Student: The target is an exosome protein from the Asgard group, possibly a single domain of it: MPFIRKIEARAYAYTTEVPERVQSALLQLFPEDVYEELELEVEETESHLGLTIVVFEVALENKKACSKTIDYLLSRLSEGDRYYLRSTLERRIDERCRIYFRFDKQAAYLESIEVAQGPDLINFQLHLIEYPRCEQEDAVAFLTERIDALEAAEDVD

The starting binder is a nanobody, numbered sequentially along its chain: QVQLQESGGGLVQPGGSLRLSCAASGLGNGLNVMSWYRQAPGKERELVATTLNIANITQYADSVKGRFTISRDNAKNTVSLQMNSLKPEDTAVYYCNLLYFEDFDENEYWGQGTQVTVSS

The two are predicted to dock like this:
């Protein structure tokens, strides 16, 4: 059974943005109780005629914190976005068993988690591992089962 | 695979106009910076104009402000440089440059260059 070894997220701030607000949008994707486990890196690109892009990157390597984070993230998404992610999941998994998500940066800034529709986005990646090998179908099952379990719990009455 | 395809160079008289175009293929939904550079014989390559695919942000070198206009068509991933009031000192090979921020990768790509010659 695969587990999440690492979560990475990355956002870009361009010259007209307040950098701390872009960082806040990035952190919206993580539950507050894992913040102490996050490793934040901030890097400025070389200026091009005064056009500078600041790269914010967050990494999380604690297995329990990663598991909490994905469950939190899925619970914050709309049913429509979960359906969209489920229906596109095979295209989001690479040969190294990494699952890619893209979230709307401006929505995250406004404390809403939504799948991105354009280039102003936050990149979010799960690094799955399974011994001796992580196959794409195992990664699909891993996330599908978590979505199914969440939706079953929400429907209980 | 990302590829850049430039066009629009040529020979023009002083005071004339040219429009350069650069089409990028193989791009996803990531942030990108498209720029025009130029290099005259015996000189260092210099940045002329730059634009971001978000927020209509553009910047120009002082030597071309008011004469050159960079524009982009995000649906086609194409950037254009409208060059008006051309001078002999604008003679150079013009290069399209792309900085592309996809997922967790940051890559730089260069076009092959197109010659602009301004002479009477």
């Amino acid at each position: 059974m695969p587990f999440i070894r690492k979560i990475e997220a990355r956002a870009y701030a361009y010259t007209t943005e307040v950098p701390e607000r872009v960082q806040s949008a990035l952190l919206q994707l993580f539950p507050e109780d894992v913040y102490e486990e996050l490793e934040l890196e901030v890097e400025e690109t070389e200026s091009h005629l005064g056009l500078t892009i600041v790269v914010f990157e967050v990494a999380l390597e604690n297995k329990k914190a990663c598991s909490k984070t994905i469950d939190y993230l899925l619970s914050r998404l709309s049913e429509g976005d979960r359906y969209y992610l489920r229906s596109t999941l095979e295209r989001r998994i690479d040969e190294r068993c990494r699952i890619y998500f893209r979230f709307d940066k401006q929505a995250a800034y406004l404390e809403s988690i939504e799948v991105a529709q354009g280039p102003d986005l936050i990149n979010f990646q799960l690094h799955l591992i399974e011994y001796p090998r992580c196959e794409q179908e195992d990664a699909v099952a891993f996330l599908t089962e978590r979505i199914d379990a969440l939706e079953a719990a929400e429907d209980v009455d | 695979q990302v590829q850049l395809q430039e066009s629009g160079g040529g020979l023009v008289q002083p005071g004339g106009s040219l429009r350069l175009s650069c089409a990028a293929s193989g791009l996803g939904n990531g942030l990108n910076v498209m720029s025009w550079y130029r290099q005259a014989p015996g000189k260092e390559r210099e940045l002329v104009a730059t634009t971001l695919n978000i927020a209509n942000i553009t910047q120009y070198a002082d030597s071309v402000k008011g004469r050159f206009t960079i524009s982009r068509d995000n649906a086609k991933n194409t950037v254009s440089l409208q060059m008006n009031s051309l001078k002999p000192e604008d003679t150079a090979v013009y290069y399209c440059n792309l900085l592309y921020f996809e997922d967790f990768d940051e890559n730089e790509y260069w076009g092959q260059g197109t010659q602009v010659t301004v002479s009477s």

Every structure and outcome here is a model's prediction, untested by experiment.

Can p.Phe101His/p.Phe104Asn in the binder be regarded as beneficial for engaging the target?

Tutor: No, it is predicted to be highly detrimental. In the starting design, our template, CDR3's Phe101 rests against target Tyr12 and Ile53, while Phe104 lies across the target strands at Glu8 to Arg10 and Asn123 to Gln125. With both made polar, the binder cannot be placed reliably. Lost hydrophobic packing is a plausible cause.

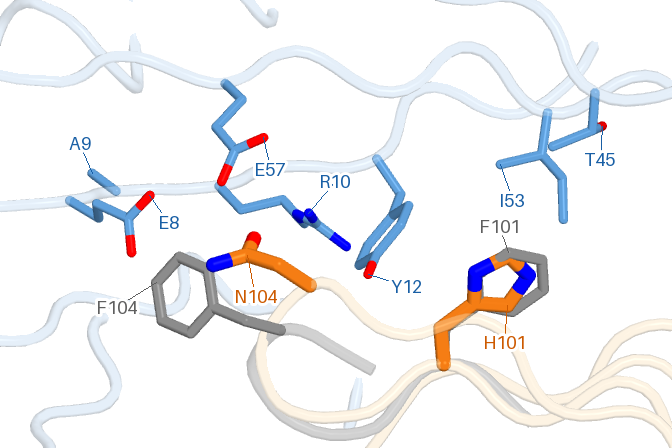
The p.Phe101His/p.Phe104Asn mutant is laid onto the template's pose, with old side chains gray, new ones orange and target residues, including Arg10, Tyr12 and Ile53, blue. Throughout, dashed lines are the polar contacts of just the one model drawn; the discussion ignores those that don't recur across predictions.

Student: Should I prioritize p.Asn29Trp/p.Phe104His when choosing which binders to make?

Tutor: No, deprioritize it; predicted binding falls sharply. CDR1's Asn29 only grazes the target around Gly118, and tryptophan adds much bulk there. Histidine keeps a ring at binder position 104, but a smaller, more polar one. No dependable pose emerges to show which matters more.

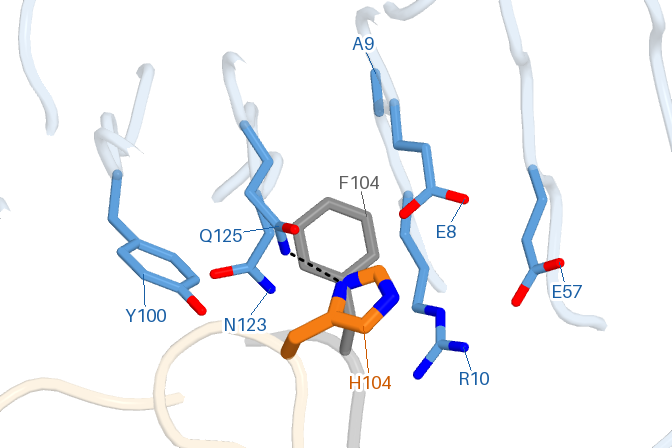
The p.Phe104His edit is shown with target Glu8, Arg10, Asn123 and Gln125.

Student: Does p.Phe101Tyr/p.Asp103Asn reduce binding to the target?

Tutor: No, predicted binding holds. Tyr101 keeps the ring contacts with target Tyr12 and Ile53. Asn103 trades aspartate's salt bridge to target Arg102 for a hydrogen bond, retaining the contact with target Tyr100 and the backbone hydrogen bond to Asn123. The charge therefore seems dispensable here. The template stays as it is.

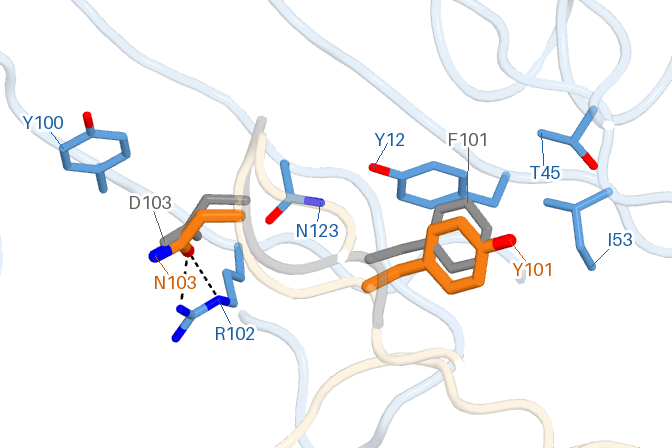
The p.Phe101Tyr/p.Asp103Asn edits appear beside target Tyr12, Ile53, Arg102 and Asn123.

Student: True or false: relative to the template, p.Ala55Trp/p.Gln59Met would favor binding.

Tutor: False; it is expected to disfavor binding. In CDR2, Trp55 meets target Tyr14 and Glu17, where alanine only brushes Tyr14. Met59 keeps glutamine's contact with target Leu49 and adds Leu51. Binder Leu31 does lose target Ile53, but the contacts do not readily explain the decline.

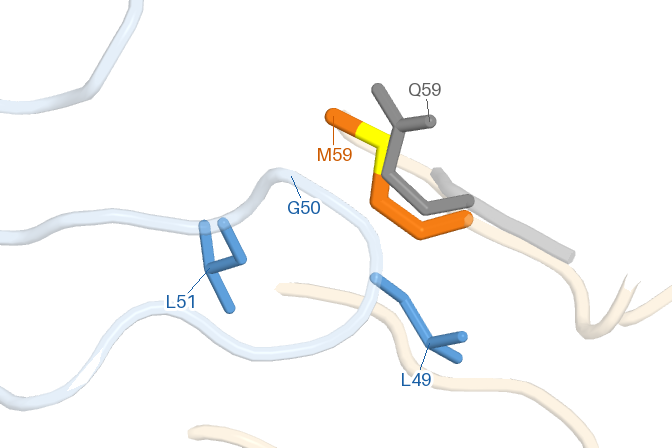
The p.Gln59Met edit is drawn with target Leu49, Gly50 and Leu51.

Student: Can p.Leu31Met/p.Phe104Asn be considered beneficial?

Tutor: No, it is modelled as detrimental, and its placement is uncertain. The template's Leu31 sits against target Tyr12 and Ile53. Methionine is also hydrophobic but more flexible, while asparagine probably cannot cover the target strands as Phe104 does.

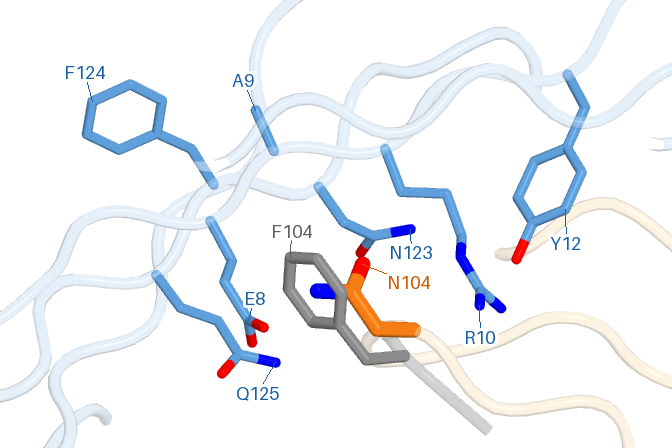
The p.Phe104Asn edit appears among target Glu8, Arg10, Asn123 and Gln125.

Student: Should p.Asn29Arg/p.Phe104Leu be a priority to make?

Tutor: No, computed binding falls. Arginine puts a long, charged side chain where Asn29 skims target Pro119 and Leu121. Leucine keeps binder position 104 hydrophobic but lacks a flat face to lay on the strands. Either could hurt, and there is no trustworthy pose to inspect.

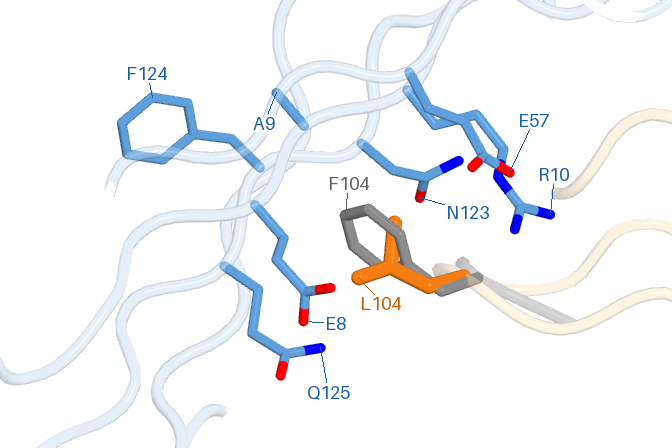
The p.Phe104Leu edit is shown near target Ala9, Arg10, Phe124 and Gln125.

Student: Does p.Gln59Val/p.Phe101Val reduce binding?

Tutor: Yes, the predicted reduction is large. In the template, Gln59 lies against target Leu49, and Phe101 against target Tyr12 and Ile53. Short, branched valines may fail to reach these partners, though the mutant has no reliable pose to confirm that. Keeping binder Phe104 is evidently not enough.

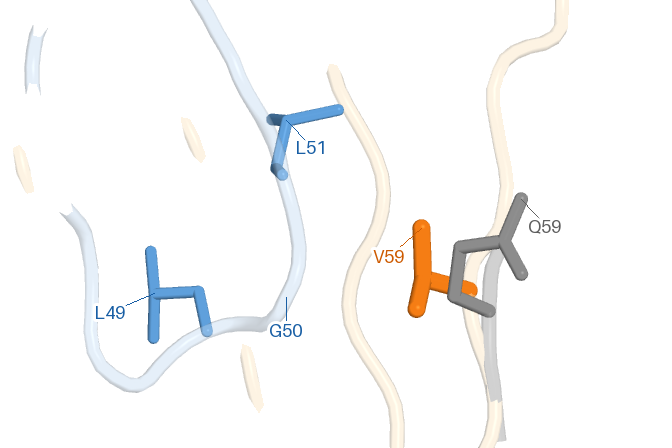
The p.Gln59Val edit appears beside target Leu49, Gly50 and Leu51.

Student: True or false: p.Leu52Ala/p.Phe101Tyr would improve on the template's binding.

Tutor: False; predicted binding is about the same. Ala52 keeps target Tyr14 but loses Leu51, and Tyr101 keeps target Tyr12 but loses Ile53. Binder Ile57 also leaves target Thr16. Two gains may compensate: binder Leu99 meets target His48, and binder Glu102 forms a salt bridge with target Arg102. Neither edit is kept.

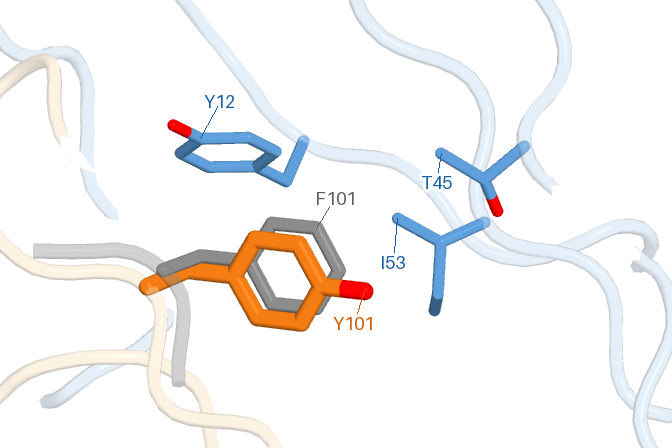
The p.Phe101Tyr edit is drawn with target Tyr12, Thr45 and Ile53.

Student: Can p.Ile54Phe/p.Phe104Thr be regarded as helping engagement?

Tutor: No, the prediction is strongly detrimental, with no convincing placement. Binder Ile54 fits against target Tyr14, Pro119 and Asp120, where phenylalanine may be too bulky. Small, polar threonine probably also gives up much of Phe104's coverage of the target strands.

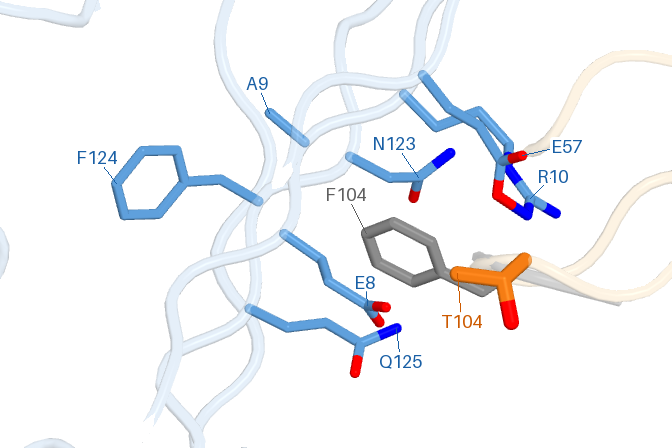
The p.Phe104Thr edit is shown with target Glu8, Arg10, Asn123 and Gln125.

Student: Should I prioritize p.Asn29Leu/p.Val33Ile?

Tutor: Yes, predicted binding rises. Where Asn29 makes only glancing contact, Leu29 settles against target Ala116, Gly118 and Leu121, a largely nonpolar patch that plausibly suits leucine. Binder position 33 shifts its contact from target Leu51 to Ile53. The contributions cannot be separated, and both edits enter the template.

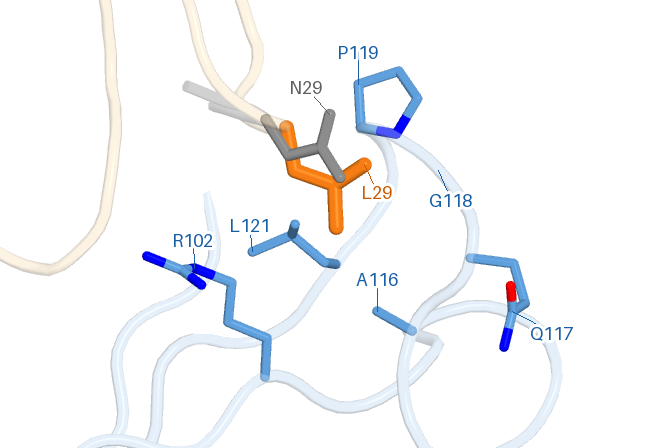
The p.Asn29Leu edit appears beside target Ala116, Gly118 and Leu121.

Student: Does p.Thr50Ala/p.Phe104Trp reduce binding relative to this new template?

Tutor: No, modelled binding holds. Ala50 loosens threonine's contact with target His48 and Leu49. Trp104 covers the same strand residues as phenylalanine and adds target Tyr100, though the backbone hydrogen bond to target Arg10 goes. Another large aromatic thus seems acceptable. The template is unchanged.

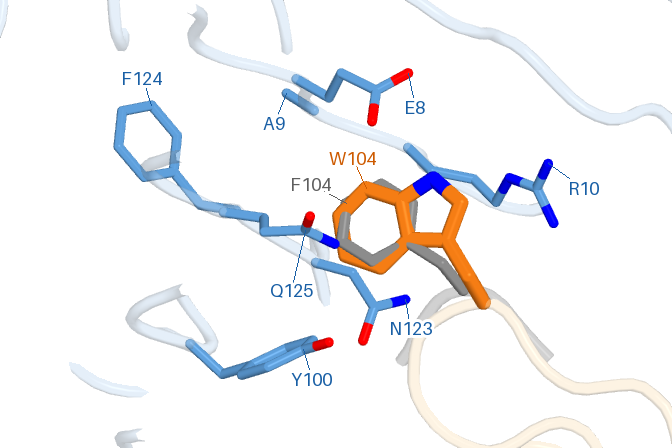
The p.Phe104Trp edit is drawn among target Arg10, Tyr100, Asn123 and Gln125.

Student: True or false: relative to the template, p.Leu99Ile/p.Phe101Tyr would favor binding.

Tutor: True, according to the prediction, and both edits are carried forward. The contacts do not explain why: Ile99 touches target His48 more lightly than leucine does, and Tyr101 retains target Tyr12 while losing Ile53. Tyr101 also occurs in two neutral mutants, but their other differences prevent us from crediting Ile99 alone.

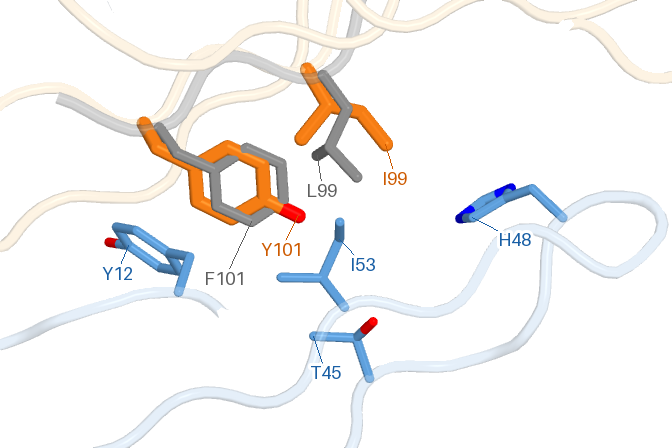
The p.Leu99Ile/p.Phe101Tyr edits are shown with target Tyr12, Thr45, His48 and Ile53.

Student: Can p.Thr50Val/p.Phe104Asp be counted as beneficial?

Tutor: No, it is predicted to be detrimental. Val50 keeps target Leu49 and adds His48. Asp104 gains a salt bridge to target Arg98 and a hydrogen bond to Gln125, but gives up the ring's packing and sits near the target's negative Glu8. Binder Asp103 also switches its backbone hydrogen bond from target Asn123 to Arg10. The new polar contacts probably cannot repay the lost packing and the repulsion.

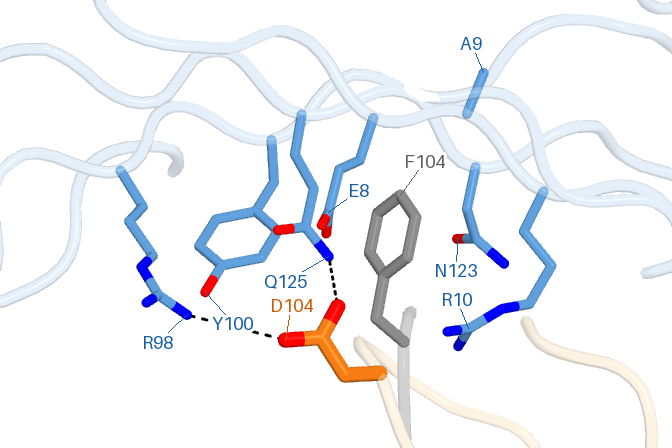
The p.Phe104Asp edit appears near target Glu8, Arg10, Arg98 and Gln125.

Student: Should I put p.Leu29Tyr/p.Ile54Trp high on my list to make?

Tutor: No, expected binding drops steeply. Leu29 contacts target Ala116, Gln117, Gly118 and Leu121, of which tyrosine keeps only Gly118. Trp54 has the same partners as isoleucine, but neighboring contacts shift, with target Leu51 passing from binder Ile57 to Thr50 and Leu52. One or both rings may be too large to sit comfortably.

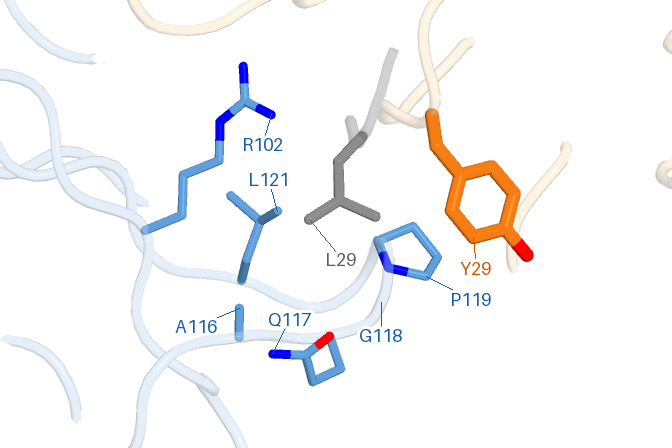
The p.Leu29Tyr edit is drawn beside target Ala116, Gln117, Gly118 and Leu121.

Student: Does p.Leu29Ile/p.Phe104Leu weaken binding?

Tutor: Yes, it reduces predicted binding. Ile29 keeps target Gly118 and Leu121 but exchanges Ala116 and Gln117 for Arg102. Leu104 preserves the backbone hydrogen bond to target Arg10, yet loses Ala9, Tyr100, Asn123 and Phe124. This suggests that hydrophobicity alone cannot replace a broad ring.

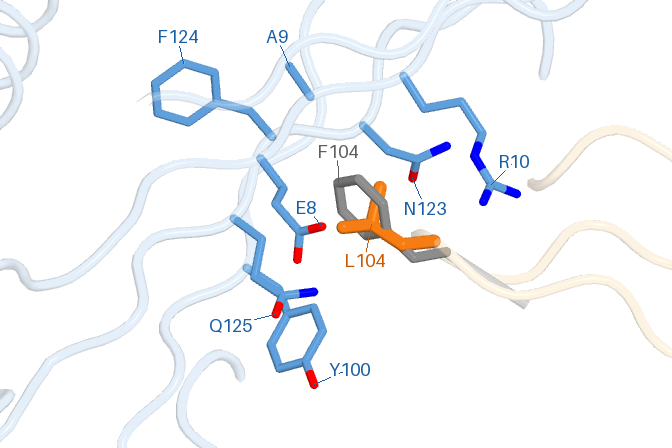
The p.Phe104Leu edit is shown among target Glu8, Arg10, Tyr100 and Gln125.

Student: True or false: p.Ile54Val/p.Glu102Val would favor binding compared with the template.

Tutor: True; computed binding improves, and both edits join the template. Val54 keeps target Tyr14, Pro119 and Asp120 with a smaller side chain. Binder Glu102 has no stable partner, and its replacement only brushes target Arg102. A better fit or the removal of an unpaired charge might help, but the contacts barely change and leave the cause open.

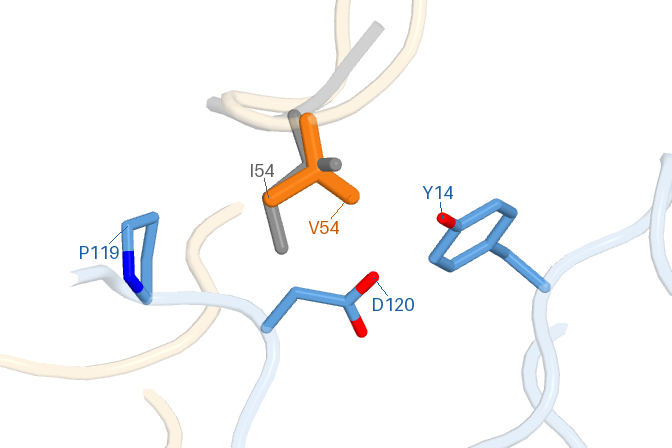
The p.Ile54Val edit appears with target Tyr14, Pro119 and Asp120.

Student: Can p.Leu29Asp/p.Leu31Pro be regarded as beneficial?

Tutor: No, it is modelled as detrimental. Asp29 loses leucine's fit against target Ala116, Gly118 and Leu121, merely skimming Arg102 and Leu121; a charge probably suits this patch poorly. Pro31 keeps target Tyr12, swaps Ile53 for Tyr14, and may constrain the CDR1 backbone.

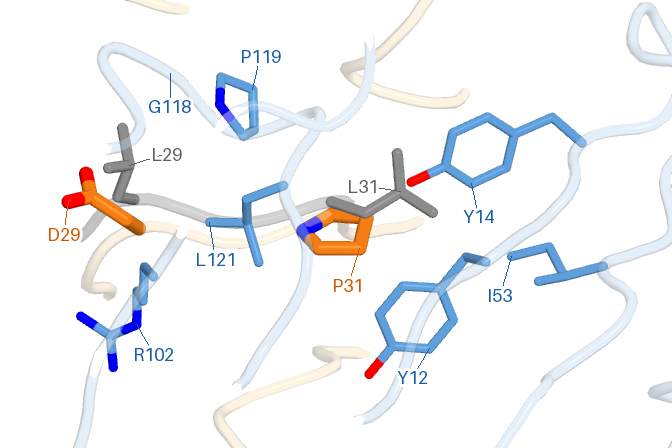
The p.Leu29Asp/p.Leu31Pro edits are drawn with target Tyr12, Tyr14, Ile53, Arg102 and Leu121.

Student: Which design comes out best overall?

Tutor: The one carrying p.Asn29Leu/p.Val33Ile/p.Ile54Val/p.Leu99Ile/p.Phe101Tyr/p.Glu102Val. It is predicted to bind far better than the starting design, with moderate confidence in its modelled interface.

Its sequence is: QVQLQESGGGLVQPGGSLRLSCAASGLGLGLNIMSWYRQAPGKERELVATTLNVANITQYADSVKGRFTISRDNAKNTVSLQMNSLKPEDTAVYYCNLIYYVDFDENEYWGQGTQVTVSS

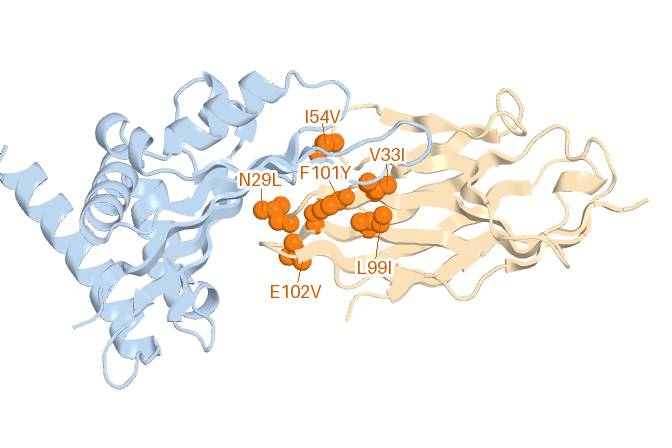
The whole final complex shows the target in pale blue and the binder in pale orange, with side chains that differ from the start as orange spheres.

Student: What does this target want from a binder?

Tutor: The edits come in pairs, so preferences at single positions are inferences. In CDR3, the predictions favor phenylalanine or tryptophan at 104 to cover the target strands around Arg10 and Asn123, and tyrosine or phenylalanine at 101 against target Tyr12. Position 103 can pair with target Arg102 as either aspartate or asparagine.

In CDR1, they favor leucine at 29 for target Ala116, Gly118 and Leu121, and leucine at 31 for target Tyr12 and Ile53. In CDR2, they favor a compact aliphatic residue such as valine at 54, against target Tyr14 and Pro119. Binder Ile33, Leu47, Thr50, Ile57, Gln59 and Ile99 complete the fit along the target loop bearing His48, Leu49 and Leu51.

The predictions argue against smaller or more polar replacements for binder Phe104, histidine or valine at 101, bulky rings at 29 or 54, and charge at 29. They also caution against chasing extra contacts, since a mutant can touch more of the target and still be expected to bind less well.